# Side-chain swaps in a nanobody against Propionivibrio lysozyme

Target, lysozyme from Propionivibrio (possibly a single domain): MLLARDLEPLEIYLSAVFPDLTQNEFDALASFCFNVGLRAFETSTMFRMLKAGDKTGAANEFGRWIHGGGKELPGLVRRRADERDLFLGR

Starting nanobody, numbered sequentially along the chain: QVQLQESGGGLVQAGGSLRLSCVASGRTSSHYLMVWFRQAPGKERKFVAAIYRDALKYAESVKGRFTISRDNAKNTVHLQMNSLKPEDTAVYYCHSFDVDDFEMYWGKGTQVTVSS

This is the structural model for those sequences.
Amino acid sequence: MLLARDLEPLEIYLSAVFPDLTQNEFDALASFCFNVGLRAFETSTMFRMLKAGDKTGAANEFGRWIHGGGKELPGLVRRRADERDLFLGR
Amino acid sequence: QVQLQESGGGLVQAGGSLRLSCVASGRTSSHYLMVWFRQAPGKERKFVAAIYRDALKYAESVKGRFTISRDNAKNTVHLQMNSLKPEDTAVYYCHSFDVDDFEMYWGKGTQVTVSS
């Protein structure tokens, strides 16, 4: 589990905005948000799908967040796949 | 940069009420999670309540008794504490978390003492 004390406000944020997340969904989103930033998360299609209750659609959005400097980064591809699997409980 | 100042603490009998305020100064963005924490002597700091835009969260021990609210025009967050119990005795801290850059700020705390 990723959570050091320095991540407590992120956990509070996610649980306040999305009160019905499972532990796996929460952990995946916390990992994602820490990596991409909350501003990017809040403006994302993933955020809109989560607010609408479309968790399957949101899970499919992880794979879009794989670029750095205009290029696909293999480390991000792996990280997003891991986050999606965690989100889905796999 | 951002400075947080709590007020409204004091001594109150069990069953009574207090209203805490946290005024933020130096804030340049409206994208802040505002949180109340409390710390009893010799114990760890514990979450009480949080507000972010329209989203609210409460610790189970205070649900139904405490209400967090925000006055954006005054950059102030309030904690209305009703039906106070001796176990609510603690220093209450205001905490701000900027969701854009993860900057965190703490107030100095305000003492709440609930006598039986």
């Amino acid at each position: 589990m990723l959570l050091a004390r320095d991540l407590e406000p992120l956990e509070i944020y996610l649980s306040a905005v999305f009160p019905d997340l499972t532990q796996n969904e929460f952990d995946a989103l916390a990992s994602f948000c820490f990596n991409v930033g909350l501003r990017a998360f809040e403006t994302s299609t993933m955020f809109r799908m989560l607010k609408a209750g479309d968790k399957t659609g949101a899970a499919n959005e992880f794979g879009r967040w794989i670029h750095g400097g205009g290029k696909e980064l293999p480390g991000l591809v792996r990280r997003r796949a891991d986050e999606r699997d965690l989100f889905l409980g796999r | 940069q951002v400075q947080l100042q709590e007020s409204g603490g004091g001594l109150v009998q069990a069953g009574g009420s207090l209203r805490l305020s946290c005024v933020a100064s130096g804030r340049t963005s409206s994208h802040y999670l505002m949180v109340w924490f409390r710390q009893a002597p010799g114990k760890e700091r514990k979450f009480v309540a949080a507000i972010y835009r329209d989203a609210l969260k409460y610790a189970e021990s205070v649900k139904g008794r405490f209400t967090i609210s925000r006055d954006n025009a005054k950059n102030t967050v309030h904690l209305q504490m009703n039906s106070l119990k001796p176990e609510d005795t603690a220093v209450y801290y205001c905490h701000s978390f900027d969701v854009d850059d993860f900057e965190m700020y703490w107030g100095k705390g305000t003492q709440v003492t609930v006598s039986s």

All structures and binding outcomes here are computational estimates, and none has been measured.

1. Ala55→Gly removes a CDR2 methyl group that rests against the target's Ala16 and Val17. This variant is predicted to be a weaker binder than the starting design. It has no reliable pose, but glycine may leave a small hydrophobic gap and loosen the loop.

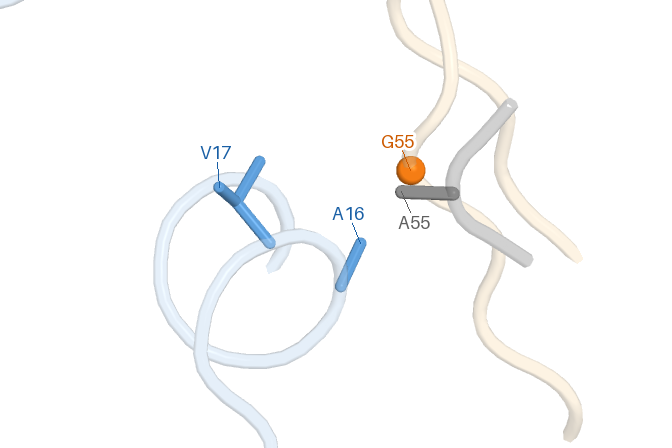
Ala55→Gly beside target Ala16 and Val17, with the old side chain gray, the new one orange and target residues blue. Dashes in these pictures mark polar contacts in a single prediction; the text follows the consensus of the predictions, so the two can differ.

2. Phe97→Arg replaces a CDR3 ring lying against the target's Pro9 and Leu38. Per the model, the swap probably impairs recognition severely. No dependable pose emerges, and a charged group is presumably a poor match for these nonpolar neighbors.

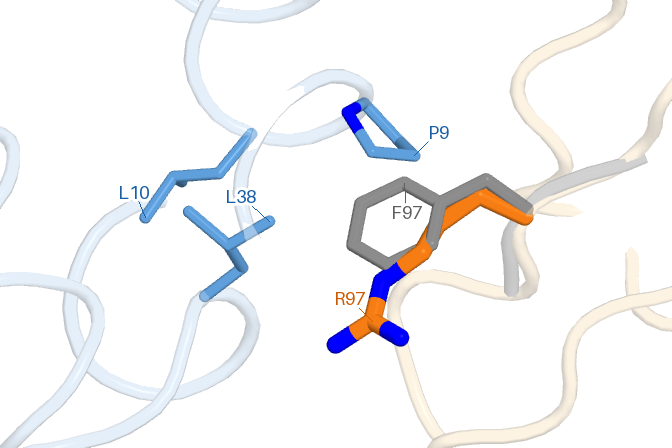
Phe97→Arg, overlaid on the earlier pose, with target Pro9, Leu10 and Leu38.

3. Tyr52→Lys and Leu56→Ile come together in CDR2. The tyrosine contacts the target's Tyr13 and Glu42, hydrogen-bonding to the latter, while the leucine only grazes Ala16. With both included, the binder is expected to fall far short of the starting design. The pose is uncertain. Losing the ring is a plausible cause, though the swaps cannot be separated here.

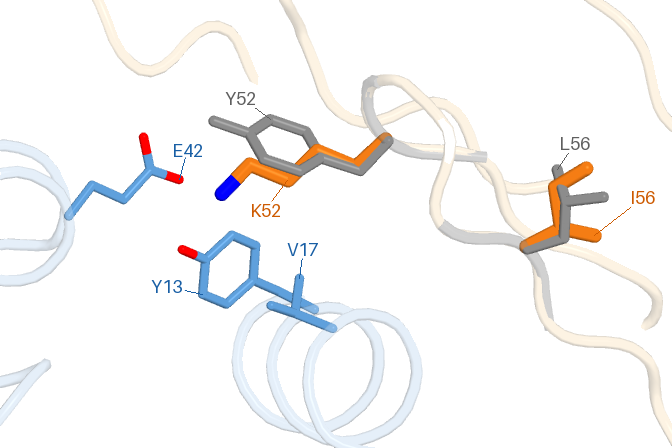
Tyr52→Lys and Leu56→Ile, overlaid on the earlier pose, with target Tyr13, Val17 and Glu42.

4. Leu33→Arg changes a CDR1 residue nestled against the target's Pro9, Ile12 and Tyr13, and Arg53→Ile removes a CDR2 salt bridge to its Glu42. The variant is a weaker predicted binder than the starting design. It cannot be placed with confidence, and either the charge in a hydrophobic patch or the missing bridge could be responsible.

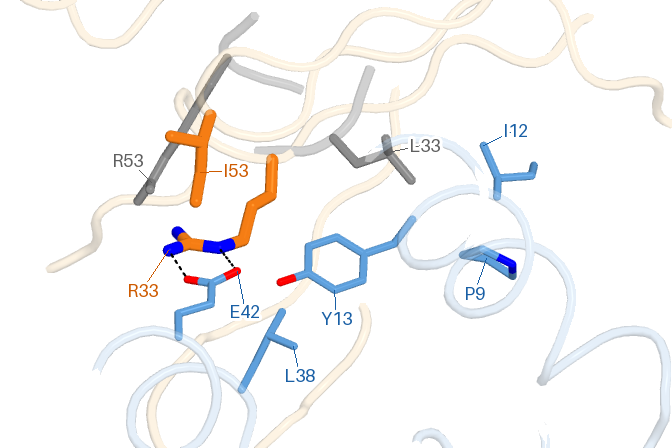
Leu33→Arg and Arg53→Ile with target Pro9, Ile12, Tyr13, Leu38 and Glu42.

5. Tyr52→Trp enlarges the ring that meets the target's Tyr13 and Glu42. The model suggests that this probably impairs recognition, and it offers no firm pose. Aromatic character alone seems insufficient, perhaps because tryptophan cannot reproduce the placement of tyrosine's hydroxyl.

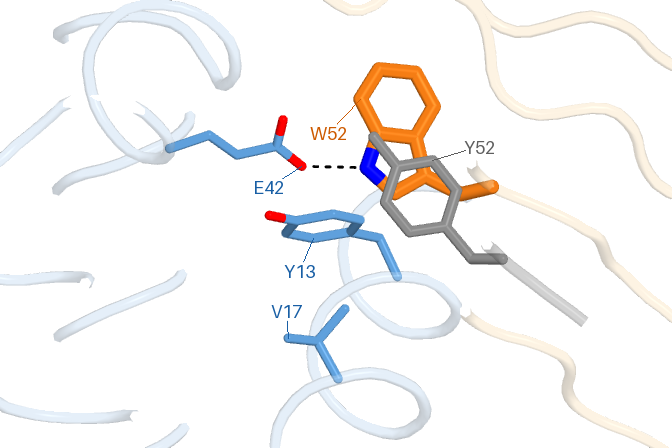
Tyr52→Trp with target Tyr13, Val17 and Glu42.

6. Lys57→Asn is paired with Phe102→Trp. The CDR2 lysine lies along the target's Ser15 and Ala16, and the CDR3 phenylalanine against its Phe34 and Leu38. Carrying both, the binder is expected to underperform the starting design. With no trustworthy pose, this variant alone cannot show which swap is costly.

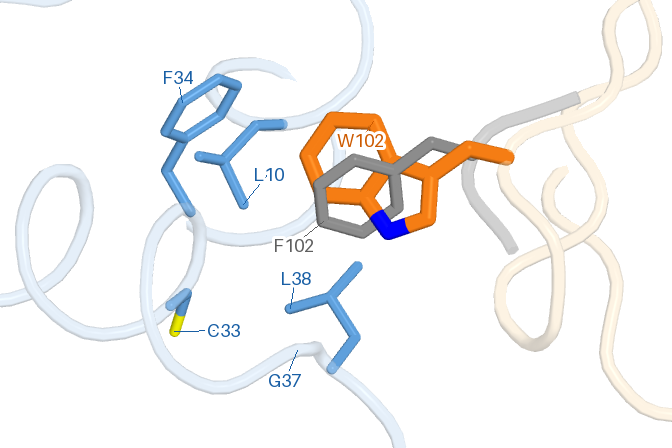
The Phe102→Trp swap with target Leu10, Cys33, Phe34, Gly37 and Leu38.

7. Lys57→Asn now stands alone, shortening the side chain beside the target's Ser15 and Ala16. The variant is predicted to bind more weakly than the starting design, so this swap could account for the previous loss. The pose is unresolved, but asparagine lacks the hydrocarbon stretch that lysine probably lays against the helix.

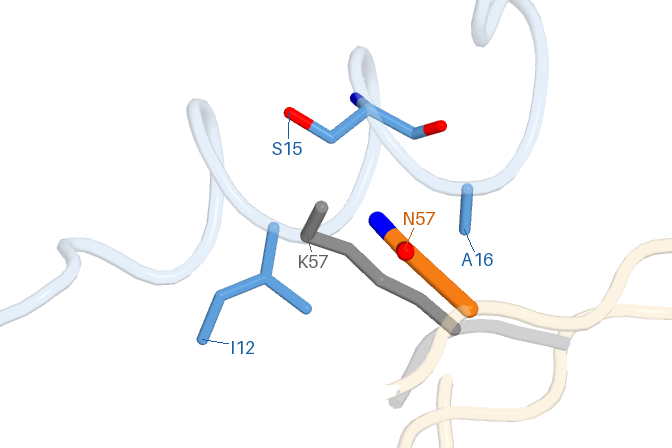
Lys57→Asn with target Ile12, Ser15 and Ala16.

8. Lys57→Arg keeps a positive charge at the same contact with target Ser15 and Ala16. In the model it probably impairs recognition, and no clear pose results. Charge is apparently not enough, and the broad guanidinium group may fit less well than a slim aliphatic chain.

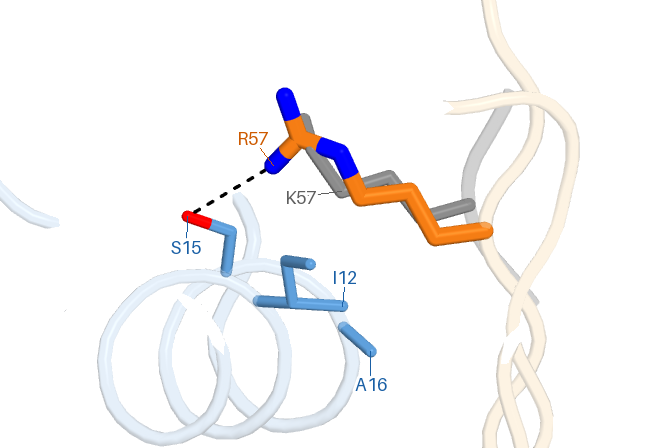
Lys57→Arg with target Ile12, Ser15 and Ala16.

9. Tyr52→Met and Phe97→Met replace two rings, one against the target's Tyr13 and Glu42, the other against its Pro9 and Leu38. With this pair, the binder is expected to trail the starting design badly. Its placement is uncertain. Flexible methionines probably substitute poorly for flat, rigid rings, though each swap's share is unknown.

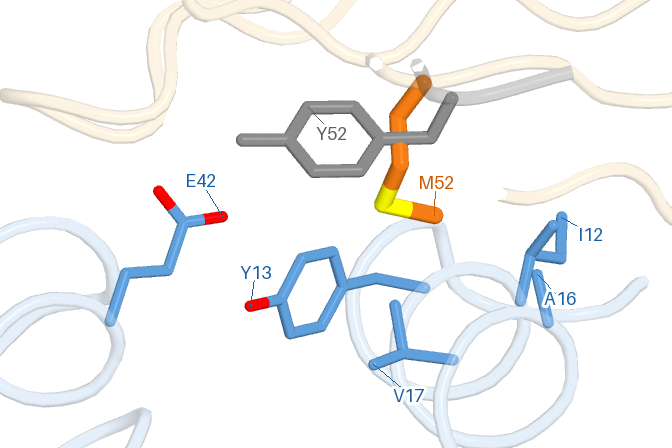
The Tyr52→Met swap with target Ile12, Tyr13, Ala16, Val17 and Glu42.

10. Phe97→Tyr adds a hydroxyl to the ring touching the target's Pro9 and Leu38. This variant is a weaker predicted binder than the starting design. No convincing pose is available, but the site may offer neither room nor a partner for the polar group.

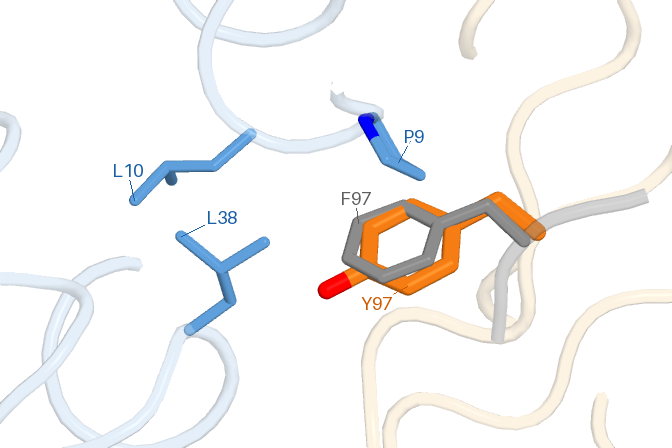
Phe97→Tyr with target Pro9, Leu10 and Leu38.

11. Phe102→Trp, by itself, enlarges the ring against the target's Phe34 and Leu38. Per the model, it probably enhances recognition. The indole keeps both contacts and also reaches target Leu10, likely covering more hydrophobic surface. Lys57→Asn appears to have masked this benefit in variant 6. Trp102 is carried forward in the best design so far.

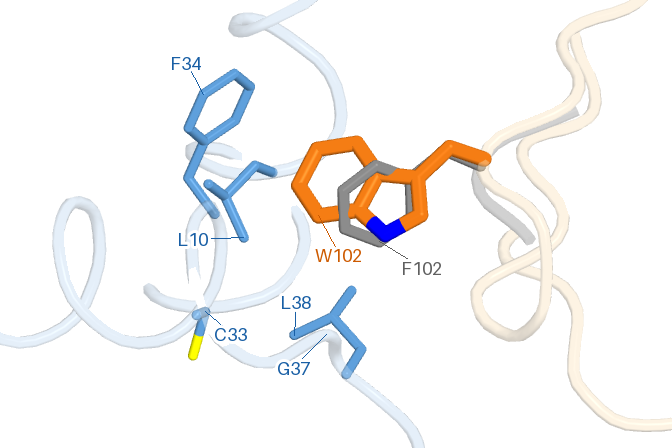
Phe102→Trp with target Leu10, Cys33, Phe34, Gly37 and Leu38.

12. Phe97→Leu puts a smaller hydrophobe in place of the ring between the target's Pro9 and Leu38. With it, the binder is expected to perform far below the best design so far. Leucine retains only Pro9. Binder Phe37 also loses target Ile12, and binder Met104 loses target Asp6, suggesting that the ring supports the surrounding interface.

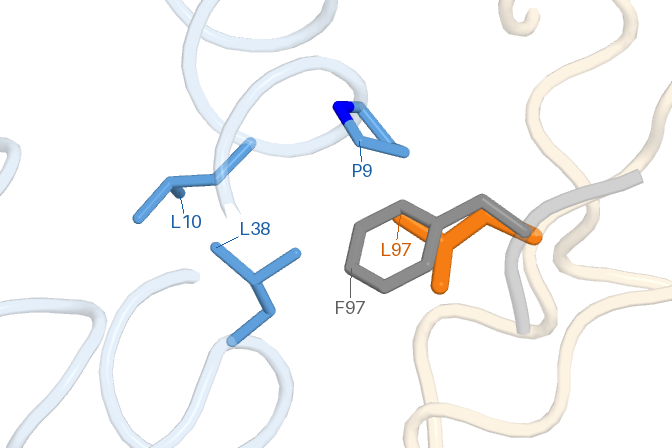
Phe97→Leu with target Pro9, Leu10 and Leu38.

13. His31→Arg lengthens a CDR1 residue that only brushes the target's Arg39. The variant is predicted to be a stronger binder than the best design so far. Arg31 forms a salt bridge with target Glu42, which seems to outweigh the like charge of nearby Arg39. The swap is kept.

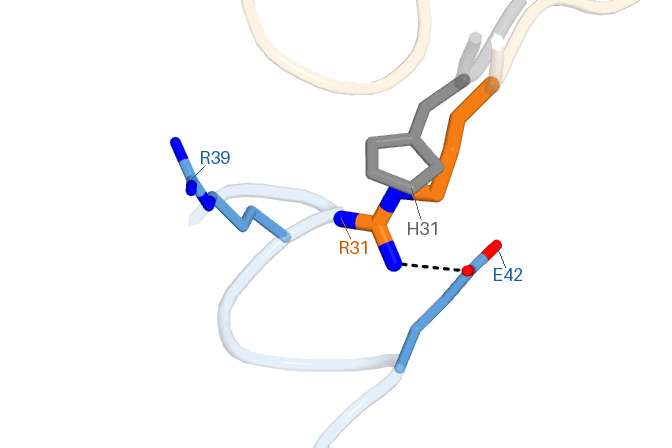
His31→Arg with target Arg39 and Glu42.

14. Leu56→Ile and Lys57→Asn alter neighbors, the first skimming the target's Ala16 and the second contacting Ser15 and Ala16. The model indicates that the pair probably impairs recognition greatly. Ile56 makes no lasting contact, while Asn57 touches Ala16 and hydrogen-bonds to the Ser15 backbone. Binder Arg45 also moves away from target Arg5. These contacts do not explain so large a loss, though Asn57 is also unfavorable alone.

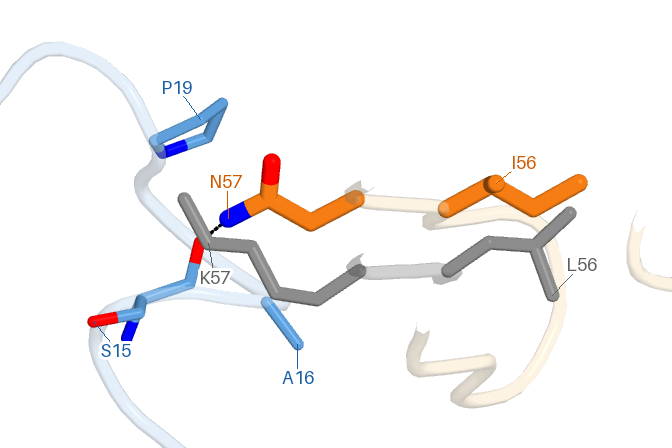
Leu56→Ile and Lys57→Asn with target Ser15, Ala16 and Pro19.

15. Phe97→Trp places a larger ring at the contact with target Pro9 and Leu38. As long as it is included, the binder is expected to lag far behind the best design so far. Trp97 adds target Leu10 and Tyr13, and binder Arg45 gains a salt bridge to target Glu8. However, binder Val99 loses Tyr13 and Trp102 loses Leu38, so the indole probably crowds its neighbors off their partners.

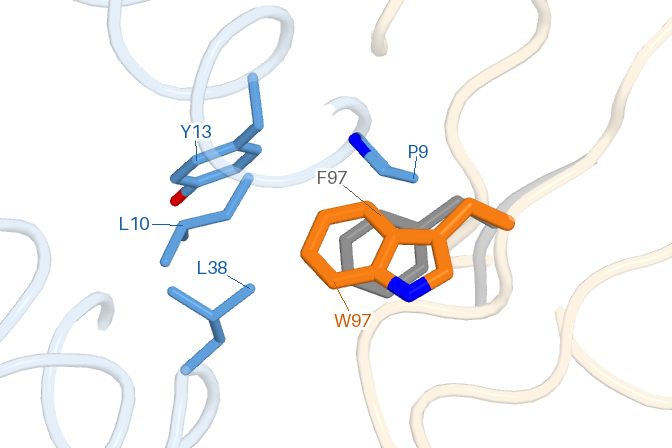
Phe97→Trp with target Pro9, Leu10, Tyr13 and Leu38.

16. Val99→Ile and Met104→Glu both lie in CDR3, where the valine touches the target's Tyr13 and Leu38 and the methionine its Pro9. This variant is a stronger predicted binder than the best design so far. Ile99 keeps its contacts and extends to target Glu42. Glu104 stays against Pro9 despite the like charge of target Asp6, and binder Arg45 is no longer near target Arg5. Fuller packing or reduced repulsion may help, but neither swap is isolated. Both are retained.

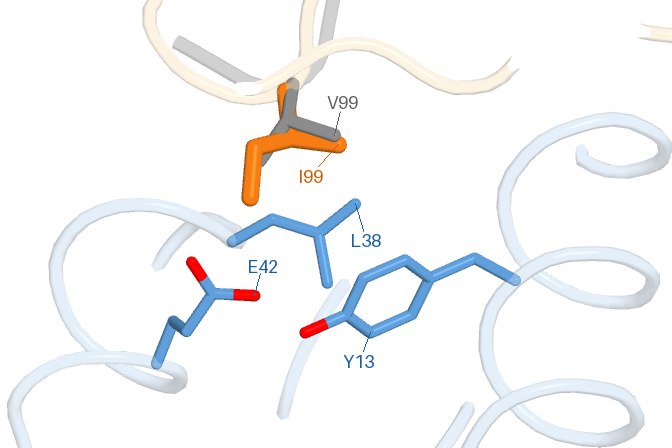
The Val99→Ile swap with target Tyr13, Leu38 and Glu42.

17. Tyr52→Lys, now alone, replaces the ring that contacts target Tyr13 and hydrogen-bonds to Glu42. According to the model, it probably impairs recognition severely, leaving no credible pose. A possible ion pair with Glu42 apparently cannot replace tyrosine's shape and hydroxyl, which may also explain variant 3.

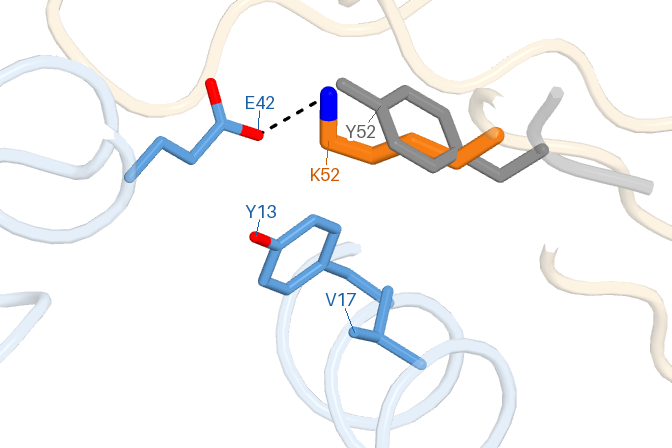
Tyr52→Lys with target Tyr13, Val17 and Glu42.

18. Arg53→Asn removes the positive side chain that forms a salt bridge with the target's Glu42. With this swap, the binder is expected to track the best design so far closely. Asn53 has no persistent target contact, so the bridge looks dispensable here, perhaps because binder Arg31 and Tyr52 already engage Glu42. The swap is not adopted.

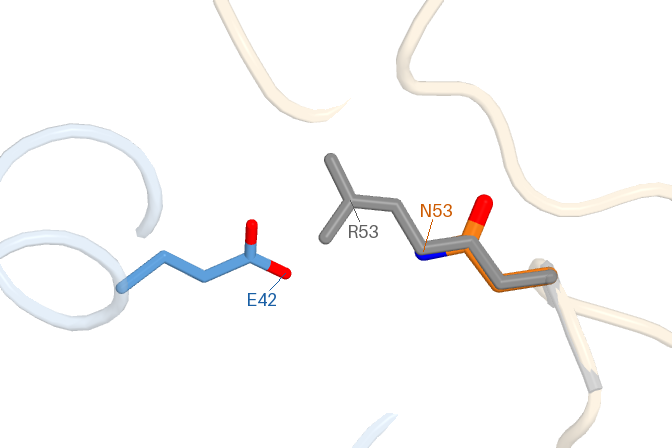
Arg53→Asn with target Glu42.

19. Lys57→Leu accompanies His95→Glu. The lysine contacts the target's Ser15 and Ala16, while the CDR3 histidine scarcely reaches Pro9. The variant is predicted to bind more strongly than the best design so far. Leu57 keeps both contacts and adds target Ile12, and Glu95 forms a salt bridge with target Arg5. In the framework, Phe37 gains target Arg5 and Glu44 gains Ala4 and Asp6, although Phe97 loses target Leu38 and Glu104 loses Pro9. Hydrophobic packing and charge pairing could both contribute, and both swaps are kept.

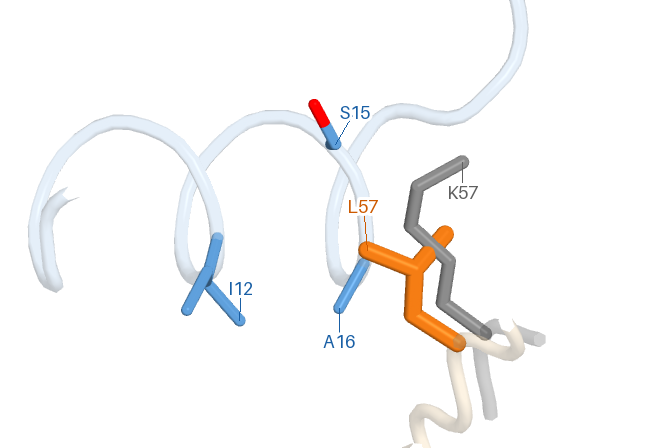
The Lys57→Leu swap with target Ile12, Ser15 and Ala16.

The best design overall carries His31→Arg, Lys57→Leu, His95→Glu, Val99→Ile, Phe102→Trp and Met104→Glu. It has a confidently modelled interface and is predicted to bind far better than the starting nanobody.

Final sequence: QVQLQESGGGLVQAGGSLRLSCVASGRTSSRYLMVWFRQAPGKERKFVAAIYRDALLYAESVKGRFTISRDNAKNTVHLQMNSLKPEDTAVYYCESFDIDDWEEYWGKGTQVTVSS

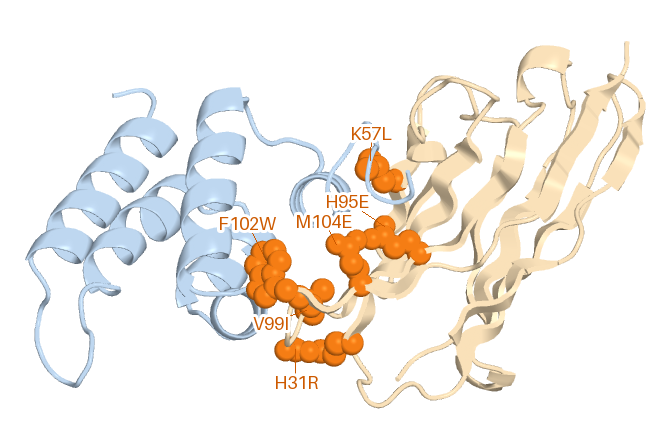
The final complex, with the target pale blue, the binder pale orange and the changed side chains as orange spheres.

The predictions favor a closely fitted hydrophobic center. Binder Leu33, Val35, Phe37 and Phe47 surround the target's Ile12, with Phe97 against Pro9 and Tyr52 against Tyr13 and Glu42. Position 97 does best as phenylalanine and position 52 as tyrosine. Around them, the model prefers tryptophan at 102 for target Leu10 and Phe34, and alanine over glycine at 55. Leucine at 57 and isoleucine at 99 also appear suitable, though each is favored only as part of a pair.

At the edges, the predictions favor complementary charge. Arginine at binder position 31 pairs with target Glu42, while the bridge from Arg53 appears optional in its presence. Glu95 and Glu104, each introduced with another swap, both pair with target Arg5 in the final model, where binder framework residues 44 to 47 run along the target's Ala4 to Leu7 loop.

The swaps to avoid, by these predictions, are larger, smaller or charged replacements at 52 and 97, a hydroxyl on ring 97, glycine at 55, and asparagine or arginine at 57. Added bulk is favored where it reaches new target surface without displacing a neighbor.